The target was the bacterial conjugal transfer protein TraB.

Target sequence: MSSPAAKDRATGNEQTVSNESILKIAKEIAVKFIEVGRITPASFDRDFKNIHTTIEAAVGKEQQ

Starting antibody Fv, numbered sequentially along each chain: VH: QVQLQQSGPRLVRPSQTLSLTCAISGDSNSNGLQIWSWIRQSPSRGLEWLGRTLYFFLILNDYAVSVKSRITVNPDTSRNQFTLQLNSVTPEDTALYYCARSPLFRGRFGIWGQGTLVTVSS VL: QSALTQPASVSGSPGQSITISCTGTSSDFSDDDSVSWYQQHPDKAPKVLLYEVSKRPSGVSSRFSGSKSGNTASLTISGLQAEDQADYHCSSRVTITDSVFGGGTKLTVL

Computed backbone of the complex, before any changes:
């Protein structure tokens, strides 16, 4: 197949979820958390990072 | 592989609550970021998404506007299932009810229960 | 939560190609890759045929293809076969959880 450095994820091959898609989903989740009072201005940076990191980890598992 | 098995009464009287259960079996290692939905089908309205539950640090529920005042979807992780409650039913709620799973990304309903025909009549 | 618009029925002869349209509003298609198609035979649950407009799950024939232009998605079935006779539903995912379906199209193979 291709070299490991150039082809860890096959380009155009597929199931790769873009950073933009991850951010879109993170935003939608964050909106739901705001609606239920779980995110405030004081906690936003921490909570959004946690959401984003969790989604990134889930994407890695789904693509394997 | 994940399978969905539905149960619940098939006849409900007007003004009562329609209650259905969807049991989840099979490979559970991917269940954490999946969306669990109820969808119904009738000749007059076709397929109609009703609502869903999603666990992401907490239970996040959403419901279709048309039923939002009457619907509850409840997860039961201890029994690996989720339920539908639709209050104050009328004959217009007569339909074939499905539970279904979709992924958080690449949204499509890839796994469906077998369907439950619920009739609402006197 | 508006329904997407599909023709009520479509027909074709074996070997022909047919196309089923699915039209919504701009908000129904706010995500460019949100469209899925489902095949449903009598007395069976729907089965995913296409997702993300044109992607086929494993096991789905290459005779099924999809496209989208503006607010109209299309399912094309080439080389019609008798087993293609079924109901076909389109859907769009409006948010991560909120989906809207079309009214369904009954395909008759003549």

Every verdict on binding here comes from a predicted interface, so structures and outcomes alike were computed, not measured.

## Mutant 1

Heavy F56Y/L58M with light T95N was predicted to be severely damaging. Heavy Phe56 had sat among target Ile29, Phe33, Ile51, Thr54 and Ile55, heavy Leu58 against target Phe33 and Arg38, and light Thr95 near target Glu28. The mutant could not be placed reliably. Burying a hydroxyl in that greasy patch was a plausible cause.

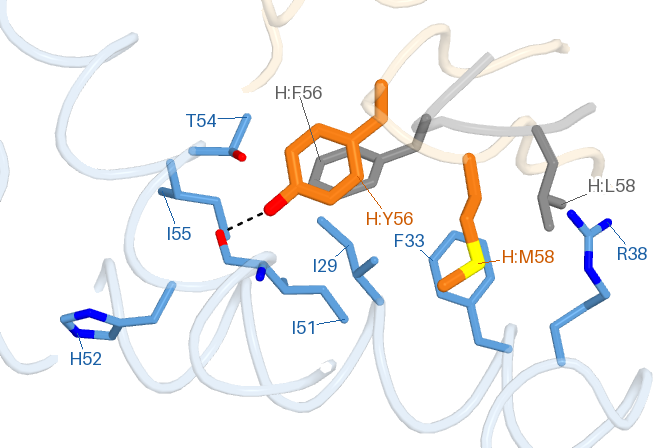
Heavy F56Y/L58M near target Ile29, Phe33 and Arg38, with old side chains gray, new ones orange and target residues blue. Each close-up shows one of several predicted models, with close polar atoms joined by dashes; only those that persist from model to model count as bonds in the text.

## Mutant 2

Heavy L104I with light S34G was expected to enhance affinity, and became the working design. Heavy Ile104 met target Ile25 as leucine had, light position 34 made no lasting contact either way, and heavy Phe105 lost target Ser21. These contacts did not explain the gain.

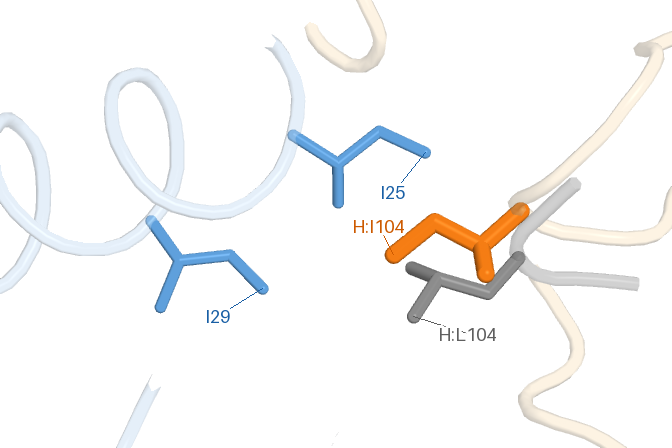
Heavy L104I beside target Ile25 and Ile29.

## Mutant 3

Heavy L33V with light T95Y was expected to reduce affinity. The old residues had rested against target Ala58 and Glu28, respectively, and the new binding mode was uncertain. Valine may have been too short, or tyrosine too bulky.

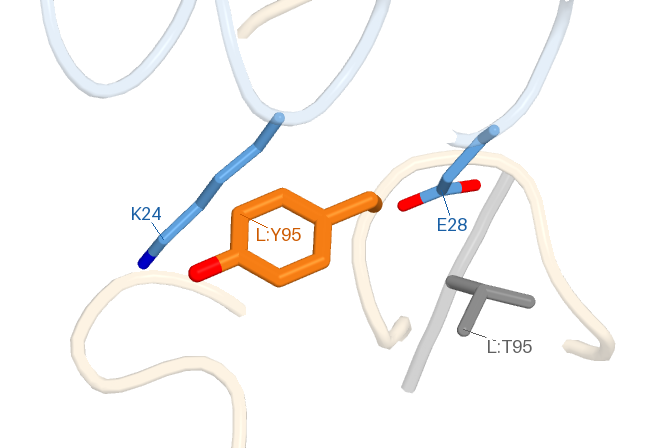
Light T95Y overlaid on the earlier pose, near target Lys24 and Glu28.

## Mutant 4

For heavy L60W/R106A with light T97I, a large drop in affinity was predicted. Heavy Leu60 and light Thr97 had both touched target Lys32, while heavy Arg106 hydrogen-bonded to the backbone of target Gln15. No dependable complex emerged, perhaps because tryptophan crowded the site or alanine lacked arginine's reach.

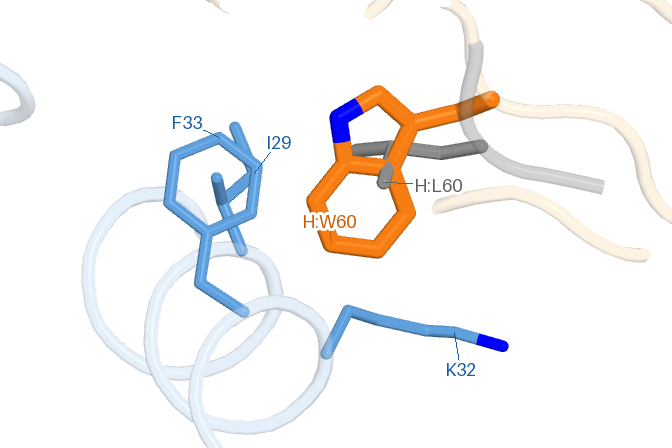
Heavy L60W beside target Ile29, Lys32 and Phe33.

## Mutant 5

Heavy F56T/L58Y with light I96K was predicted to be highly damaging, and its placement was unreliable. Threonine removed the ring that had covered the target's isoleucine patch, a likely cost. Tyrosine near target Phe33, or lysine replacing the nonpolar contact with target Glu28, could also have contributed.

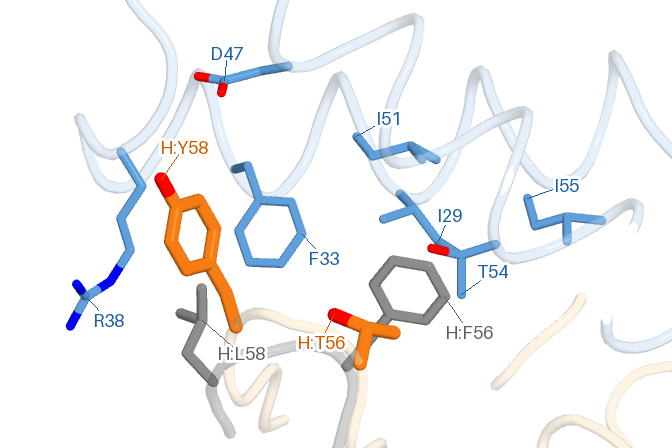
Heavy F56T/L58Y among target Ile29, Phe33, Arg38 and Ile55.

## Mutant 6

Heavy L54Y/L60F was predicted to be advantageous and was carried forward. Heavy Tyr54 reached target Ile29 and Lys32, where leucine had made no lasting contact, and heavy Phe60 kept target Lys32 and Phe33. The rings probably covered this helix more fully. Elsewhere, heavy Arg108 gained a salt bridge to target Glu62, while heavy Phe105 traded target Ile25 and Ile55 for Ala58.

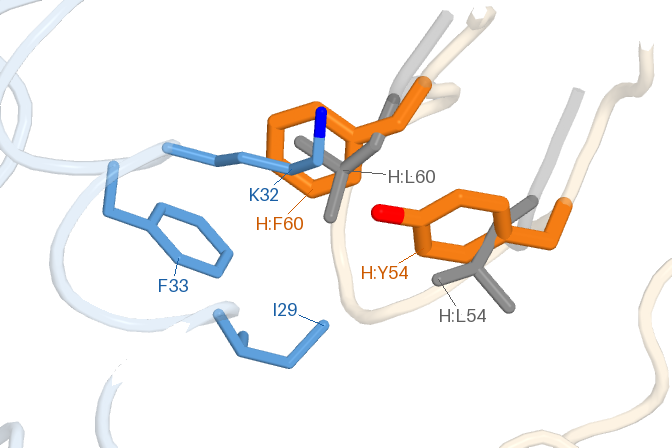
Heavy L54Y/L60F beside target Ile29, Lys32 and Phe33.

## Mutant 7

Heavy G32I/L58M with light T97S was expected to enhance affinity, giving the next working design. Light Ser97 turned a glancing contact with target Lys32 into a hydrogen bond, heavy Ile32 newly grazed target Lys61, and heavy Met58 retained target Phe33 and Arg38. No single mutation could be credited, but heavy L58M now looked an unlikely culprit in mutant 1.

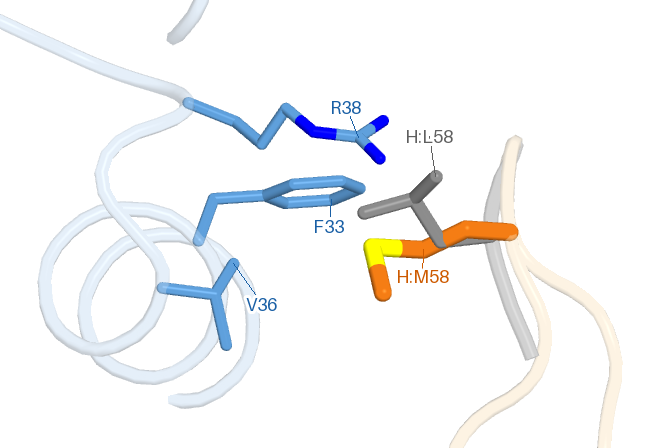
Heavy L58M beside target Phe33, Val36 and Arg38.

## Mutant 8

Heavy R106K with light F29M was predicted to be damaging. Heavy Arg106 had hydrogen-bonded to the target backbone at Gln15 and Thr16 and paired with target Glu62, whereas lysine only brushed target Val17. Light position 29 stayed off the interface, suggesting that charge alone could not replace arginine's branched hydrogen-bonding group.

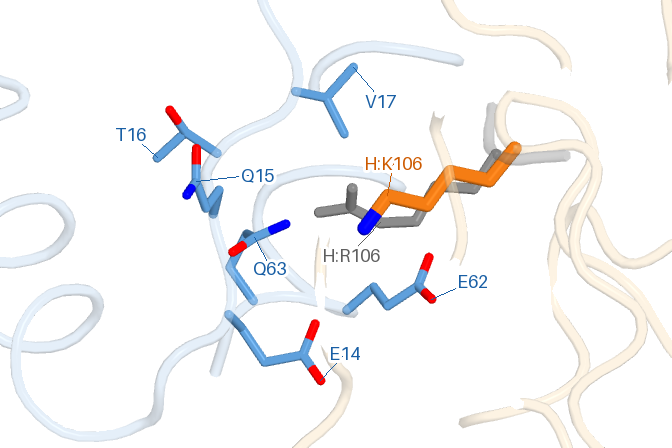
Heavy R106K near target Gln15, Thr16, Val17 and Glu62.

## Mutant 9

With heavy R106H and light S97Y, affinity was expected to fall. Histidine lost arginine's backbone bonds and salt bridge, and light Tyr97 leaned on target Lys32 without serine's hydrogen bond. Light Ile96 also lost its backbone bond to target Glu28. Added nonpolar contacts elsewhere apparently did not compensate.

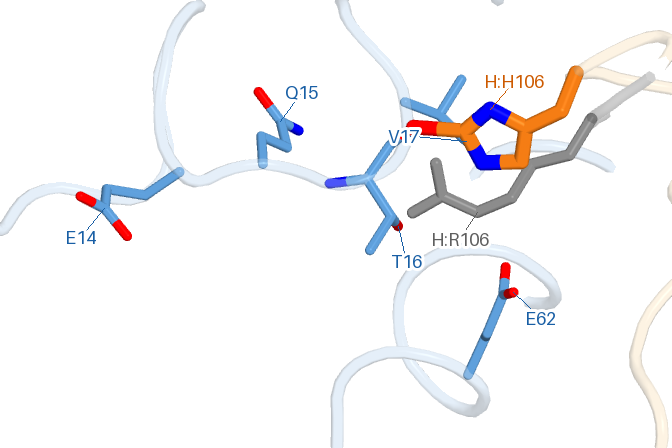
Heavy R106H near target Gln15, Thr16, Val17 and Glu62.

## Mutant 10

Heavy Y54F with light S58P was predicted to be tolerated, with no clear gain, and was not kept. Heavy Phe54 held target Lys32 and picked up Ile29, so the tyrosine hydroxyl seemed dispensable. Light Pro58 met target Gly12, where serine had skimmed target Glu14. New salt bridges to that glutamate brought no net benefit.

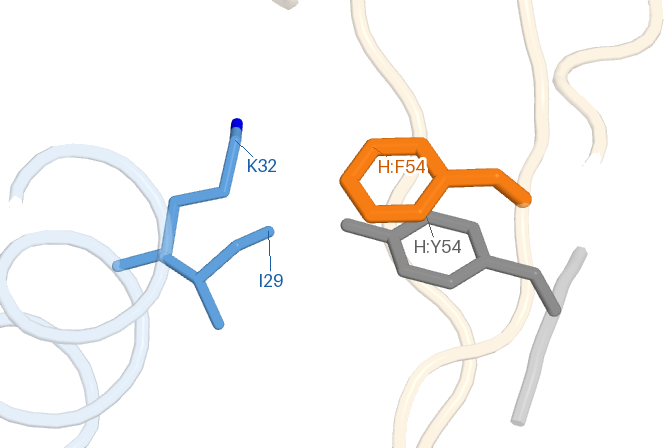
Heavy Y54F beside target Ile29 and Lys32.

## Mutant 11

Light S30Q/D33S left predicted affinity about unchanged, so the working design stood. Hydrogen bonds from light Ser30 to target Lys24 and from light Asp33 to target Ser21 both disappeared. They were probably worth little, as is common where water can substitute.

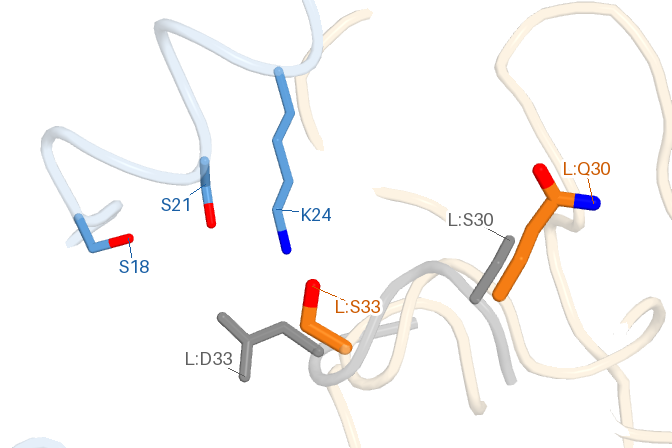
Light S30Q/D33S near target Ser18, Ser21 and Lys24.

## Mutant 12

Heavy F60V with light S30R/I96L was expected to reduce affinity sharply. Heavy Val60 kept target Lys32 but no longer reached Phe33. Light Leu96 preserved isoleucine's contacts, and light Arg30 lost a bond that had seemed expendable in mutant 11. The missing aromatic contact was therefore the main suspect, though the added charge might also have hurt.

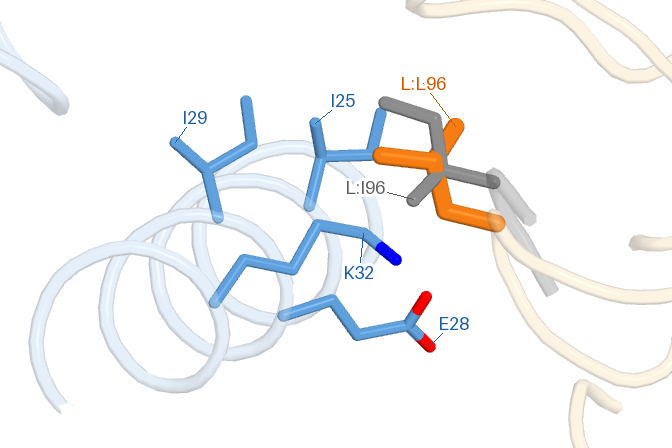
Light I96L among target Ile25, Glu28, Ile29 and Lys32.

## Mutant 13

Heavy S30T/G107K with light D33E was predicted to be advantageous and was adopted. None of the new residues touched the target consistently, and light position 33 lost its bond to target Ser21. The Fv shifted, however, bringing heavy Ile32 onto target Thr54 and Ala58, and heavy Leu33 onto target Val59, while shedding some other contacts. The benefit was presumably indirect.

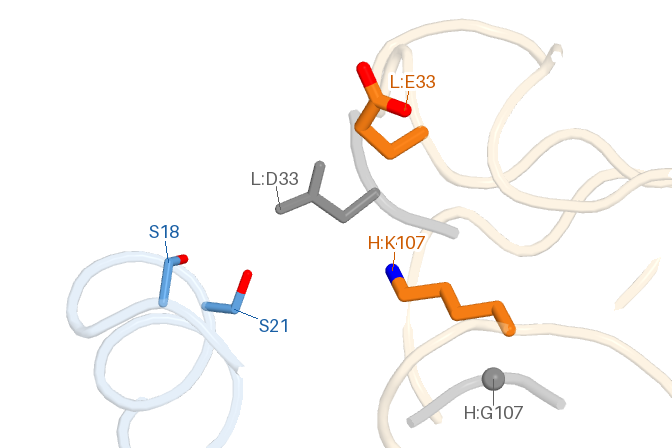
Light D33E and heavy G107K with target Ser18 and Ser21.

## Mutant 14

For heavy L33R/R106H, the prediction was a steep loss of affinity. In a shifted complex, heavy Arg33 paired with target Glu62 but gave up leucine's contact with target Val59. Heavy His106 bonded to the backbone of target Thr16 instead of Gln15 and lacked the Glu62 salt bridge. Relocating that bridge seemed a poor trade.

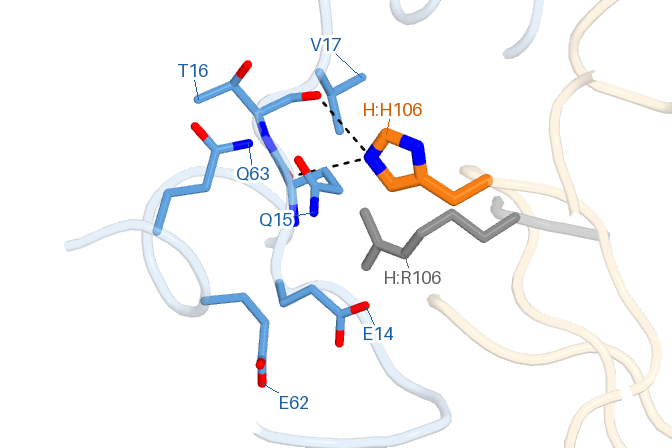
Heavy R106H near target Gln15, Thr16 and Glu62.

## Mutant 15

Heavy F60V/F105R was predicted to be very damaging, with no trustworthy binding mode. Heavy Phe105 had filled a pocket of target Val17, Ser21, Ile22, Ile25, Ile55 and Val59, where a buried charge would likely be costly. Heavy F60V was already suspect, so the blame could not be separated.

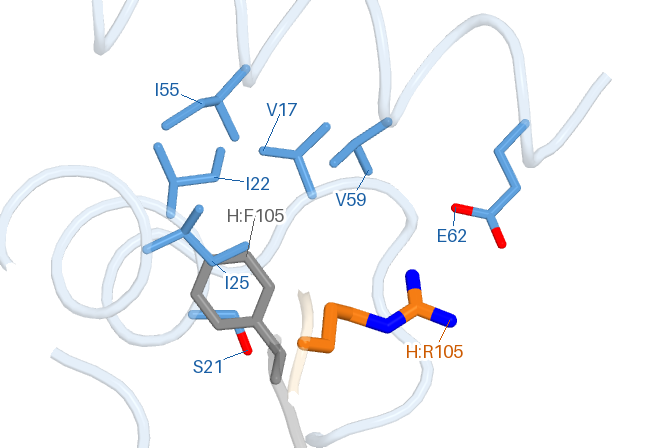
Heavy F105R among target Val17, Ile22, Ile25, Ile55 and Val59.

## Mutant 16

Heavy F60Y/F105N with light T95A was expected to reduce affinity greatly. The complex could not be modelled with confidence. Small, polar asparagine probably suited the heavy Phe105 pocket poorly, although the added hydroxyl near target Phe33 and the trimmed side chain near target Glu28 were not tested alone.

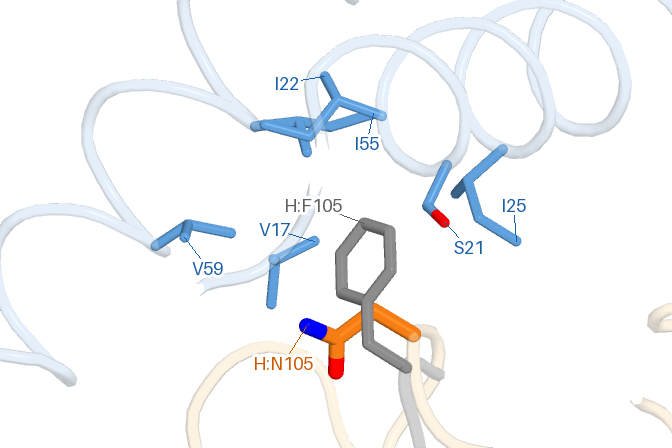
Heavy F105N overlaid on the earlier pose, among target Val17, Ile22, Ile25 and Val59.

## Mutant 17

Heavy I35L/I59W/P103H was expected to enhance affinity and became the working design. Unlike proline, heavy His103 lay against target Glu62 and hydrogen-bonded to it, and light Val94 gained a backbone bond to target Lys24. Histidine offered the most direct explanation, but heavy Leu35 and Trp59, neither in lasting contact, might have reshaped the loops.

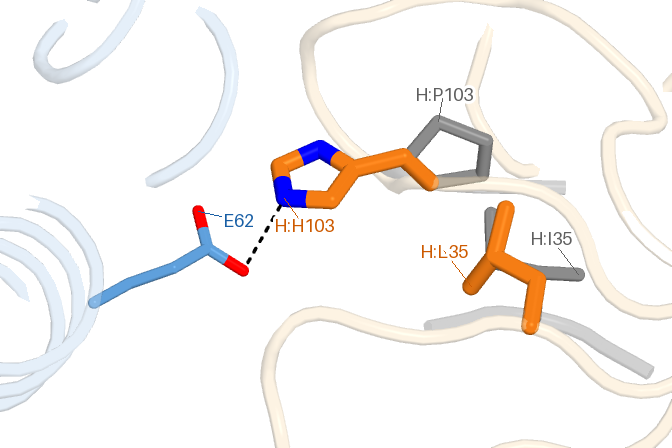
Heavy I35L/P103H with target Glu62.

## Mutant 18

Heavy Q34M/S102T was predicted to be roughly neutral and was not retained. Heavy position 34 still only grazed target Glu62, and heavy position 102 stayed out of contact. New contacts with target Ala6 and Asp8 may have been offset by light Ser97 losing its bond to target Lys32.

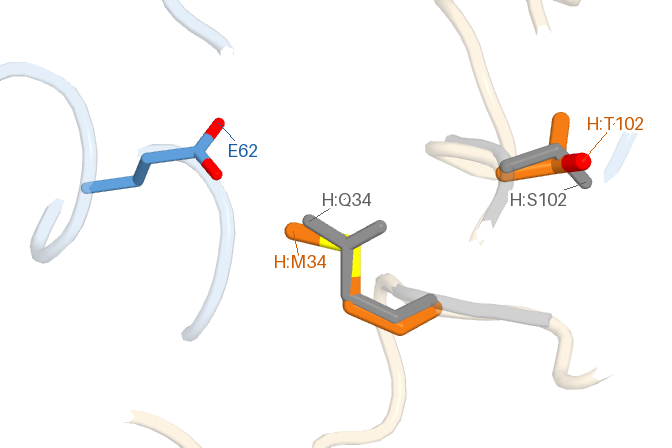
Heavy Q34M/S102T near target Glu62, with the old binder overlaid on the new pose.

## What the predictions favored

Mutant 17 was the best design, with a confidently modelled interface and a large predicted advantage over the start. It carried heavy S30T/G32I/I35L/L54Y/L58M/I59W/L60F/P103H/L104I/G107K and light D33E/S34G/T97S.

Final sequence: VH: QVQLQQSGPRLVRPSQTLSLTCAISGDSNTNILQLWSWIRQSPSRGLEWLGRTYYFFMWFNDYAVSVKSRITVNPDTSRNQFTLQLNSVTPEDTALYYCARSHIFRKRFGIWGQGTLVTVSS VL: QSALTQPASVSGSPGQSITISCTGTSSDFSDDEGVSWYQQHPDKAPKVLLYEVSKRPSGVSSRFSGSKSGNTASLTISGLQAEDQADYHCSSRVTISDSVFGGGTKLTVL

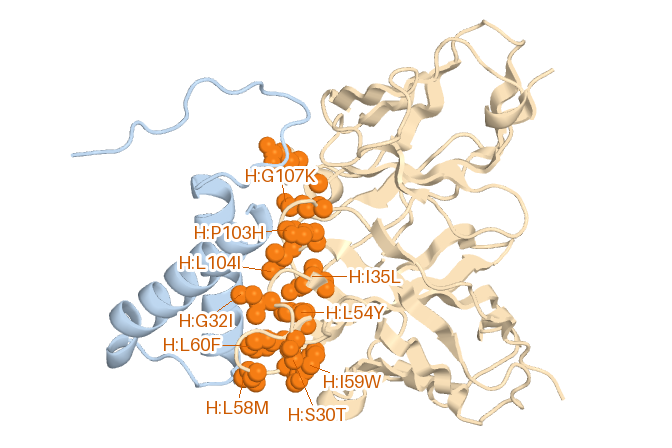
The final complex, with the target pale blue, the binder pale orange and side chains changed from the start as orange spheres.

The predictions favored a hydrophobic core against the target helices: heavy Phe56 and Phe105 in the isoleucine-rich patches, heavy Phe57, Met58 and Phe60 around target Phe33, and aliphatic heavy Ile32, Leu33 and Ile104 alongside. Around it they favored polar partners, with heavy Arg106 reaching the target Gln15 backbone and joining heavy His103 at target Glu62. Heavy Asp62 and light Ser97 met target Lys32, light Asp31 paired with target Lys24, and the light Ile96 backbone bonded to target Glu28.

The changes to avoid were polar or charged residues at heavy 56 and 105, valine at heavy 60, and replacements for heavy Leu33 or Arg106. Because every mutant combined mutations, each of these preferences remained an inference.